A binder for the L-amino acid N-acyltransferase YncA from Ilumatobacter faced a mixed chemical problem: the site offered a small hydrophobic patch among acidic and basic side chains, flanked by loops with exposed backbone groups. All structures and outcomes described here came from computation, and none was measured in the laboratory.

The target sequence was: MGWTIRAAVRDDADAIADVHIASWRAGYGHVIPESVLFADDFEPRRRAIWTEWRFGPAQRIIVSVDETDRVVGFATYGPERERARGNTGRGELYAFYFHPDTWGSGAAADLMSRVYERLGAEGFGEAVLWVLDDNPRARAFYERHGWSPTGIDADYDVHCELSVPEVEYRTILT

The starting design, a 65-residue minibinder with two helices, was: SKEKEMLRKIKSKVEKSAREIKKELKELYKESGGKISKKVIKNLEYMVSFNAWKITMVLADLIEE

Predicted starting complex, target first:
Amino acid sequence: MGWTIRAAVRDDADAIADVHIASWRAGYGHVIPESVLFADDFEPRRRAIWTEWRFGPAQRIIVSVDETDRVVGFATYGPERERARGNTGRGELYAFYFHPDTWGSGAAADLMSRVYERLGAEGFGEAVLWVLDDNPRARAFYERHGWSPTGIDADYDVHCELSVPEVEYRTILT
Amino acid sequence: SKEKEMLRKIKSKVEKSAREIKKELKELYKESGGKISKKVIKNLEYMVSFNAWKITMVLADLIEE
């Protein structure tokens, strides 16, 4: 099982979108209605995030690739966003997804280790992430890899009439 | 630098304005009593968010240069 991790480039954009869309459809069906996950605008809007991604100096995105250079997972990270409060000096894992075909393979653990290294190299002493409250698979994964819930909740706004609860997780990087 | 401070202020203003506009779109939907379709409001919210995000990515890159 040969996974390699590298910085993402613009040519990866469609492959990243494929992983993002597949992961949402496979992983969120119990929380997000099929009418949303398979709406005509779902795939184009998710794809646009990545095809419009700038890949500039502020854009922190890494990919996991298999032996044929096929993107099977990705992560984006950086300074904590202005989600619940302003600049806190903490890092944040913004997105972490693997194609469903690779779930249980161990590939995600290596990418998570690299995220830790990258956030630490930027000087963050701790980092946060937000995960859907009703996502026991992802929550178990994060807990196994050193993240703990903080007890803070928020609503994630999928669109104007659909919000789902998210919970904050935290890890110490030093 | 003074330029990076100005860029950070502009980026913050774009983010704040996008949040305020989306809040007003939600209020408009409620006040309309269904006269403005949910699909139209959803599309407007998406357009506001997506374009604000694109702008902030340009600004973030300039801050980091």
């Amino acid at each position: 099982m040969g996974w390699t991790i590298r910085a993402a480039v613009r040519d990866d954009a469609d492959a990243i979108a494929d992983v993002h869309i597949a992961s949402w459809r496979a992983g969120y069906g119990h929380v997000i209605p099929e009418s949303v996950l398979f709406a005509d605008d779902f795939e184009p809007r998710r794809r646009a995030i990545w095809t419009e991604w700038r890949f500039g100096p502020a854009q922190r995105i890494i990919v996991s690739v298999d032996e044929t250079d096929r993107v099977v997972g990705f992560a984006t990270y950086g300074p904590e966003r202005e989600r619940a409060r302003g600049n806190t000096g903490r890092g944040e894992l913004y997105a972490f997804y693997f194609h469903p075909d690779t779930w249980g393979s161990g590939a995600a653990a290596d990418l998570m280790s690299r995220v830790y290294e990258r956030l630490g190299a930027e000087g963050f002493g701790e980092a946060v992430l937000w995960v859907l409250d009703d996502n026991p698979r992802a929550r178990a994964f994060y807990e196994r890899h050193g993240w703990s819930p903080t007890g803070i909740d928020a609503d994630y706004d999928v669109h104007c009439e659909l919000s789902v609860p998210e919970v904050e997780y935290r890890t110490i990087l030093t | 630098s003074k330029e990076k401070e100005m860029l950070r202020k502009i980026k913050s203003k774009v983010e704040k304005s996008a949040r305020e506009i989306k809040k007003e779109l939600k209020e408009l939907y409620k006040e309309s009593g269904g006269k403005i379709s949910k699909k139209v409001i959803k599309n407007l919210e998406y357009m506001v968010s997506f374009n604000a995000w694109k702008i902030t990515m340009v600004l973030a890159d300039l801050i980091e240069e």

Each mutant was made from, and compared with, the best design up to that point, called the reference. Changes always refer to binder residues.

The first mutant combined W53->H and V58->W in the second helix. Binder W53 had rested against the target's I49, E52 and its own W53, while V58 had touched target R54. The pair was predicted to be very harmful, and no reliable binding arrangement emerged. A smaller, more polar ring may have covered the hydrophobic patch poorly, or the new tryptophan may have been too bulky.

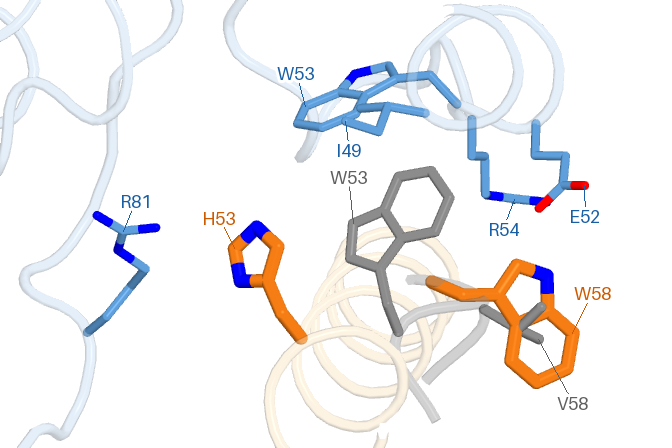
W53->H and V58->W near target I49, E52, W53 and R54, with old side chains gray, new ones orange and target residues blue. Dashes in these pictures mark polar contacts in a single prediction; the text counts only contacts that most of the models share.

Y46->W enlarged an aromatic residue of the second helix that lay against target R45. This change was predicted to be helpful, and the mutant became the reference. Tryptophan kept the contact, probably offering the arginine a broader face, although binder R19 lost its salt bridge to target E82.

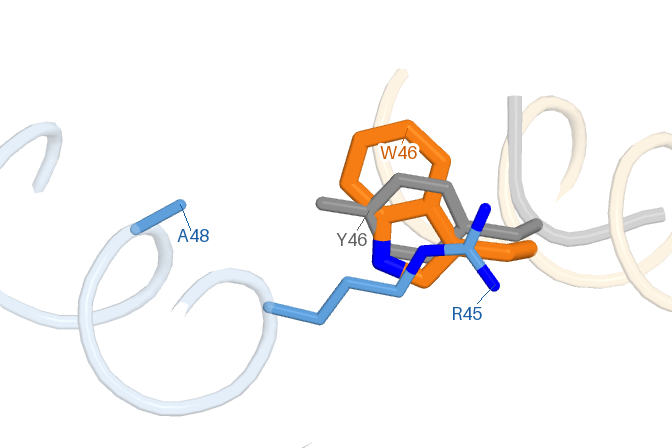
Y46->W beside target R45 and A48.

Near the beginning of that helix, I41->F replaced a side chain touching target C160. The prediction was that it was harmless but brought no gain, so isoleucine stayed. Phenylalanine made no consistent contact with the target, suggesting that little depended on this one.

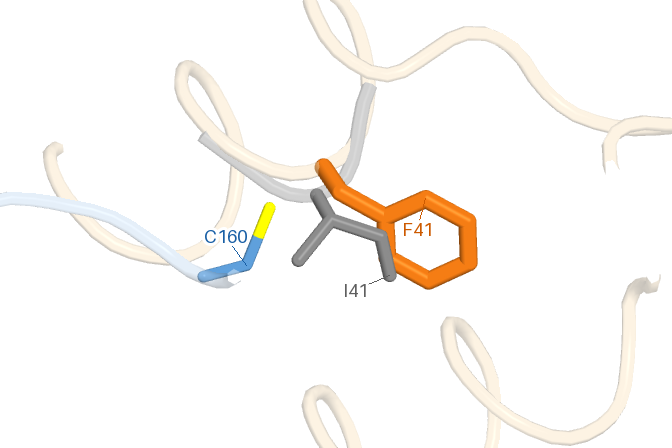
I41->F beside target C160.

The next mutant paired E45->A with the reversal W46->Y. Binder E45 had touched target C160 and hydrogen-bonded to its backbone, and W46 had covered target R45. Together the changes were predicted to be very harmful, and the binder could not be placed with confidence. Tyrosine had been only moderately inferior before, so losing the glutamate's hydrogen bond probably added to the damage.

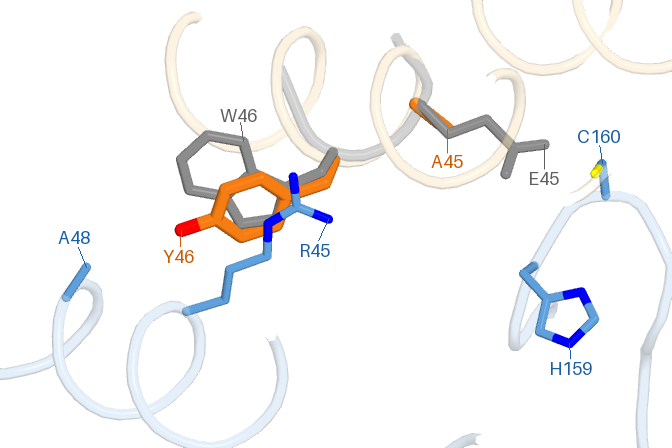
E45->A and W46->Y overlaid on the earlier design's pose, near target R45, H159 and C160.

S12->K and M57->Q altered one residue in each helix. S12 had hydrogen-bonded to target E82, and M57 had nestled among target W53, R54 and Q59. Predicted to be harmless but no better, the pair was not kept. K12 leaned on target E82, while Q57 touched target R54 and Q59 and bonded to the R54 backbone. Binder D61 lost its hydrogen bond to target Q59, so gains and losses may have cancelled.

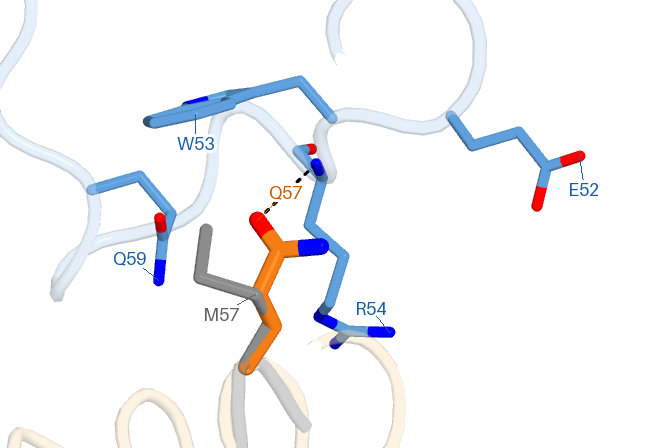
M57->Q among target W53, R54 and Q59.

F50->D and D61->L both fell in the second helix. F50 had covered target A48, I49 and E52. D61 had engaged a target loop, forming a salt bridge with R54, touching G56 and P57, and hydrogen-bonding to Q59 and the A58 backbone. The combination was predicted to be severely harmful and gave no dependable complex. Either a charge on the hydrophobic patch or a hydrocarbon among the loop's polar groups could have been responsible.

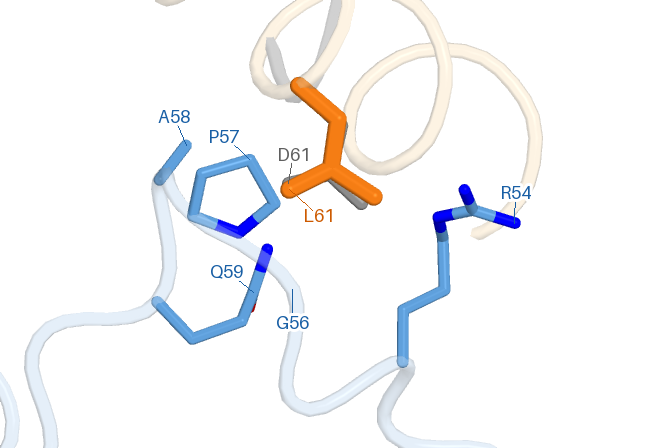
D61->L overlaid on the earlier design's pose, beside target R54, P57, A58 and Q59.

K42->I exchanged a lysine that lay against target H159 for a branched hydrocarbon. It was predicted to be helpful and entered the reference. Isoleucine kept the histidine contact, though binder D61 lost its bond to target Q59. A nonpolar side chain was plausibly cheaper to bury here than a charged one, particularly with target R45 nearby.

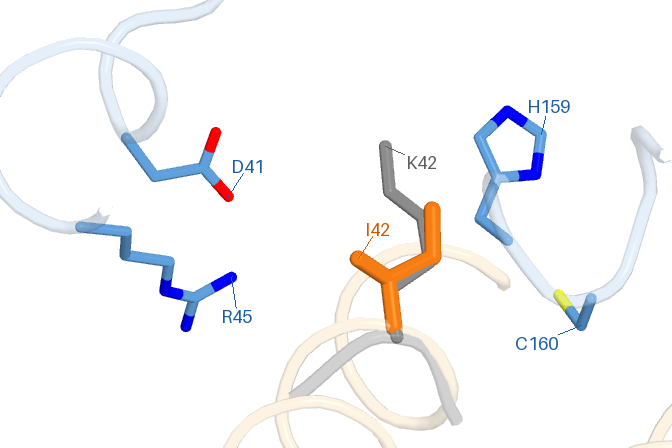
K42->I near target D41, R45 and H159.

I41->W put a large ring in place of the isoleucine touching target C160. The change was predicted to be harmless, without benefit, and the reference stood. Tryptophan only grazed the cysteine, while binder D61 regained its bond to target Q59. Like phenylalanine, it apparently found no use for its extra surface.

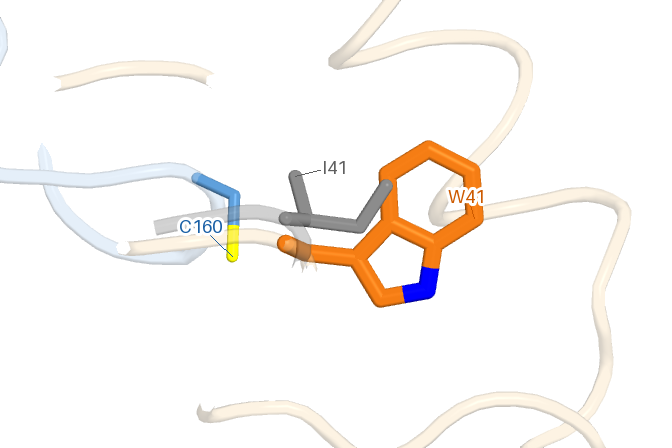
I41->W beside target C160.

In the first helix, K26->F replaced the salt-bridge partner of target D157. This was predicted to be harmful. The ring settled against target C160 and E161, but binder Y29 and I41 lost contact with that cysteine, and binder R19 lost a hydrogen bond to the backbone of target E82. The new packing seemingly could not repay the missing ion pair and the disturbed neighbours.

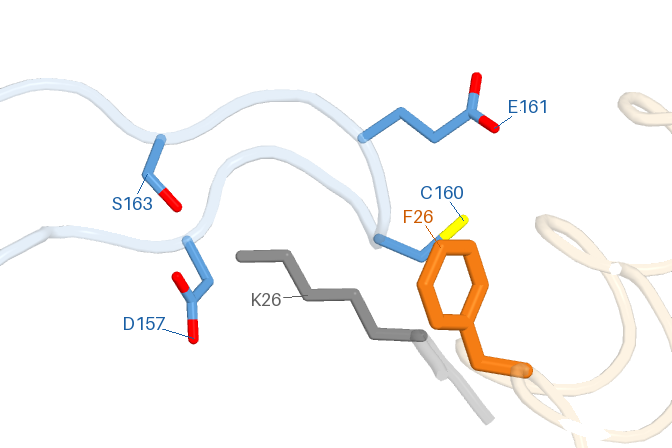
K26->F near target D157, C160 and E161.

Y29->E and N43->E introduced a carboxylate into each helix. Y29 had lain across target C160 and E161, hydrogen-bonding to the latter, and N43 had hydrogen-bonded to target R45. The predicted effect was harmful. E29 kept the packing but brought its negative charge close to target E161, and E43 scarcely met target R45. Repulsion and lost hydrogen bonds were likely causes, despite the return of the bond from binder D61 to target Q59.

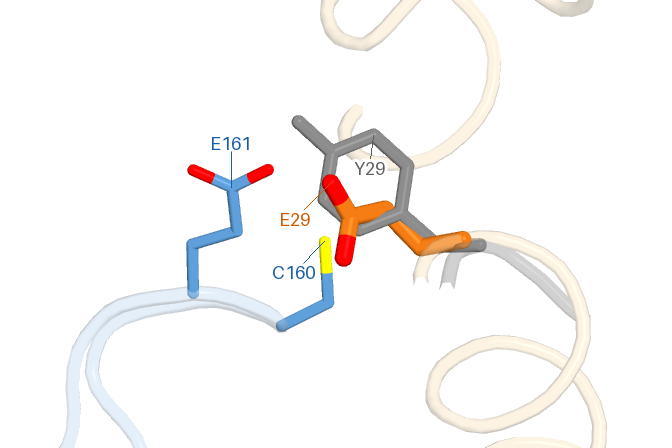
Y29->E beside target C160 and E161.

Another mutant joined S17->L, at a first-helix position with no lasting target contact, to I42->K, which restored lysine beside target H159. The two were predicted to be harmful. L17 also stayed clear of the target, K42 still touched the histidine, and binder E15 gained contact with target E82. The earlier single change at position 42 pointed to the lysine as the probable cause.

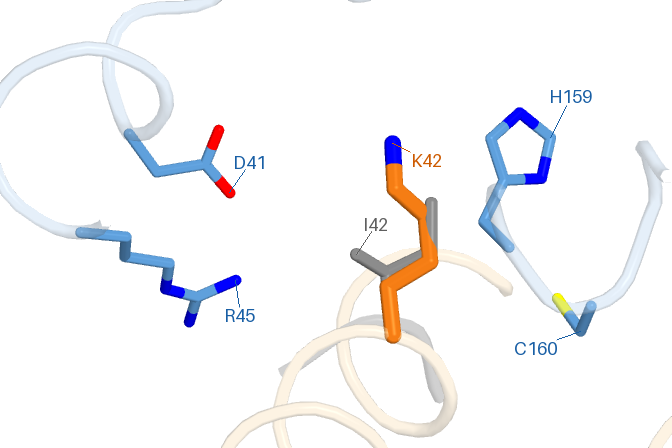
I42->K near target D41, R45 and H159.

E15->K reversed the charge of a first-helix glutamate that sat close to the similarly charged target E82. It was predicted to be very harmful, leaving no trustworthy placement of the binder. The contacts did not explain this, since simple electrostatics would have favored lysine.

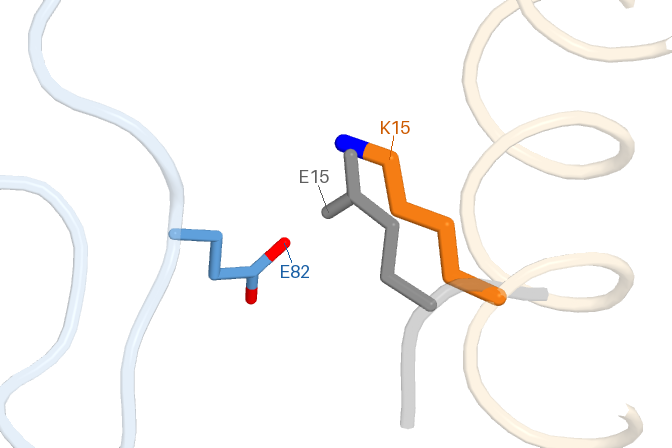
E15->K beside target E82.

D61->M replaced the aspartate that paired with target R54, touched G56 and P57, and bonded to the A58 backbone. This single change was predicted to be highly harmful, and the binding geometry became uncertain. Methionine could neither balance the arginine's charge nor accept a strong hydrogen bond, which probably accounted for the loss.

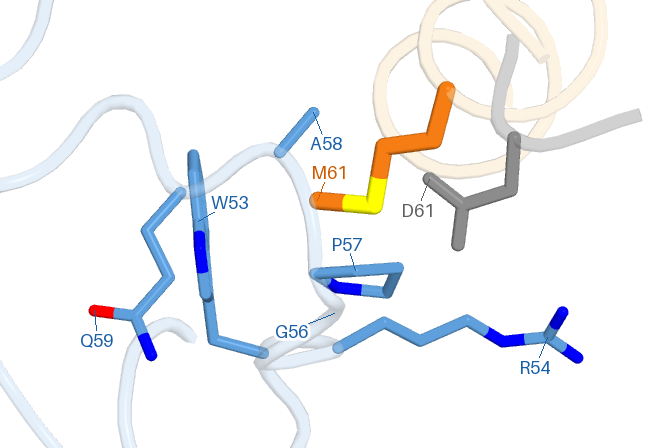
D61->M beside target R54, G56, P57 and A58.

D61->I set a shorter, branched side chain against the same target loop. It too was predicted to be very harmful, with no well-defined complex. Similar results from flexible and rigid nonpolar residues suggested that the missing carboxylate mattered more than the shape of its replacement.

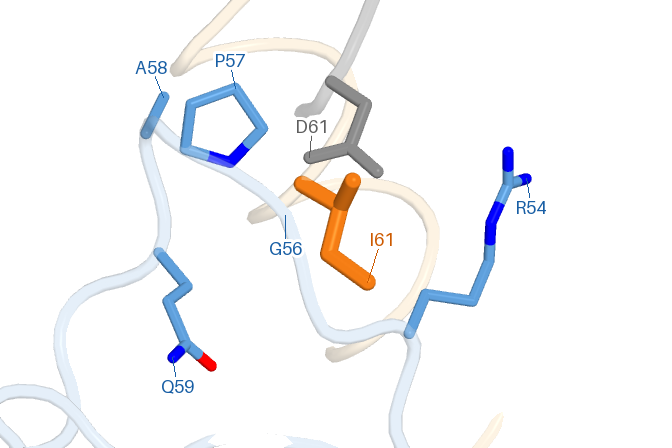
D61->I beside target R54, G56, P57 and A58.

K38->R and E65->R placed arginines at opposite ends of the binder's second half. K38 had formed a salt bridge with target E161, whereas the terminal E65 had only brushed target P57. The pair was predicted to be strongly harmful and yielded no credible pose. Position 38 kept its charge, so the reversal at 65, near a target loop bearing R54 and R60, was a plausible but unproven cause.

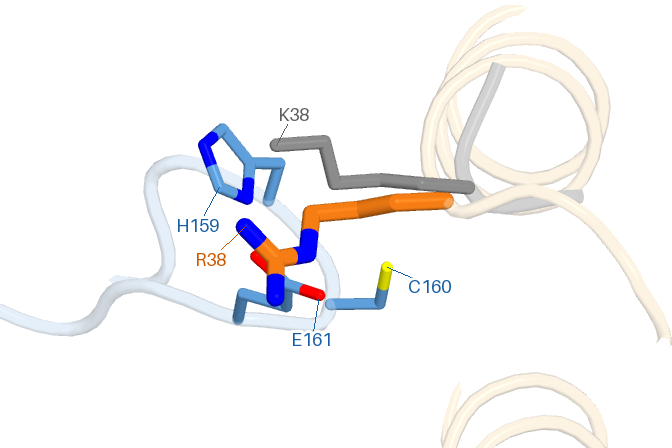
K38->R overlaid on the earlier design's pose, near target H159, C160 and E161.

K38->R was then combined with D61->Q, altering the salt-bridge partners of target E161 and R54, respectively. The outcome was predicted to be very harmful. R38 preserved its salt bridge. Q61 hydrogen-bonded to the side chain and backbone of target R54, but gave up the ion pair and the contacts with G56, P57 and A58. Binder E45 and E64 also drew away from target H159 and A58, respectively. Although arginine could not be cleared of blame, the pattern fitted a need for aspartate at 61.

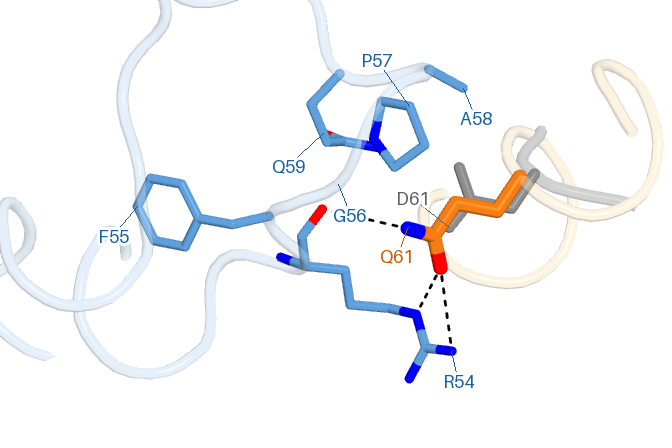
D61->Q beside target R54, G56, P57 and A58.

M57->Q and V58->L changed neighbours in the second helix. M57 had contacted target W53, R54 and Q59, and V58 had touched R54. These changes were predicted to be helpful, and both passed into the reference. Q57 lay against target R54 and Q59, bonding to Q59 through its own backbone, while L58 kept the arginine contact and binder D61 recovered its bond to Q59. The pair may have fitted the loop more closely, but neither change was tested alone.

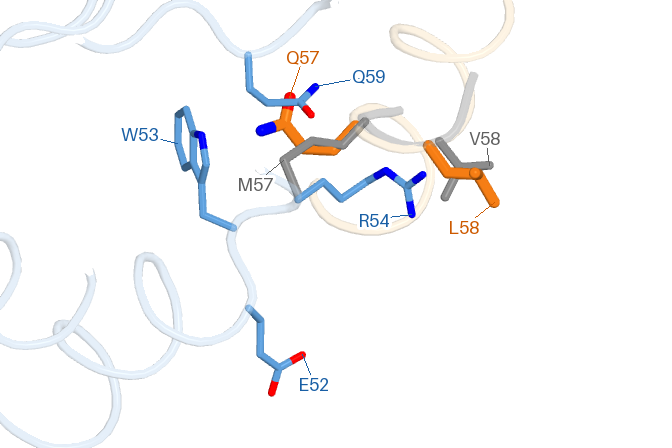
M57->Q and V58->L among target W53, R54 and Q59.

N43->D and W53->M altered the asparagine bonded to target R45 and the tryptophan resting on target I49, E52 and W53. The combination was predicted to be helpful and was adopted. D43 formed a salt bridge with target R45, despite the nearby negative charge of target D41, and M53 covered target I49 and W53. Binder Q57 gained contact with target W53 and a bond to the R54 backbone, whereas binder K54 lost its salt bridge to target E52 and binder E64 left target P57. The new ion pair, a more adaptable hydrophobic side chain, or both could have supplied the benefit.

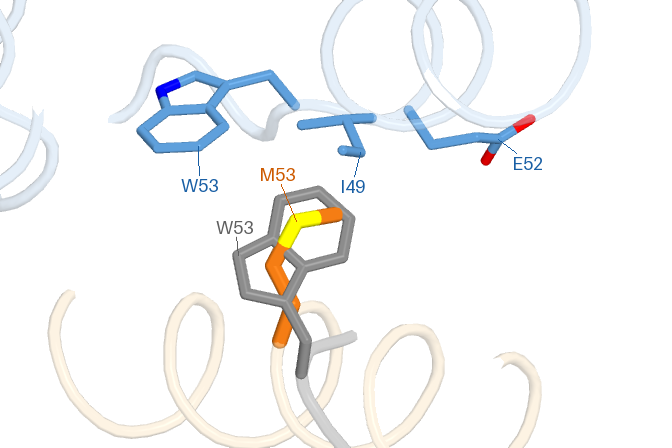
W53->M against target I49, E52 and W53.

That mutant was the best overall, and its predicted interface was confident and far better than that of the start. It carried K42->I, N43->D, Y46->W, W53->M, M57->Q and V58->L.

Its sequence was: SKEKEMLRKIKSKVEKSAREIKKELKELYKESGGKISKKVIIDLEWMVSFNAMKITQLLADLIEE

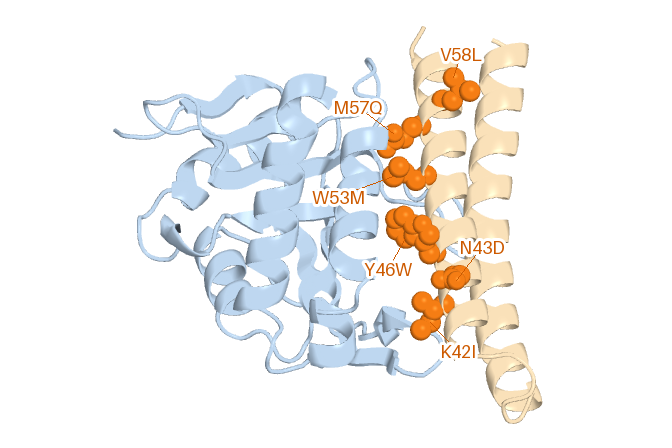
The final complex, with the target pale blue, the binder pale orange and side chains that differ from the start shown as orange spheres.

Against this target, the predictions favored a helix with a nonpolar core of contacts: isoleucine at binder position 42 against target H159, tryptophan at 46 over target R45 and I49, and phenylalanine at 50 and methionine at 53 along the patch formed by target A48, I49 and W53. The clearest polar preference was for aspartate at 61, which met both the charge of target R54 and the adjoining loop backbone. Glutamine at 57 with leucine at 58 suited the same loop, and aspartate at 43 complemented target R45, although these, like methionine at 53, were assessed only in pairs. Around target D157, C160 and E161, the favored designs retained binder K26, Y29, K38 and E45 for their salt bridges and hydrogen bonds.

The predictions disfavored trading the ion pairs at binder positions 26 and 61 for hydrophobic bulk, or placing lysine at 15 or 42. Mutants that included acids at 29 or 50, or histidine at 53, also fared poorly, and larger rings at 41 were tolerated but added nothing.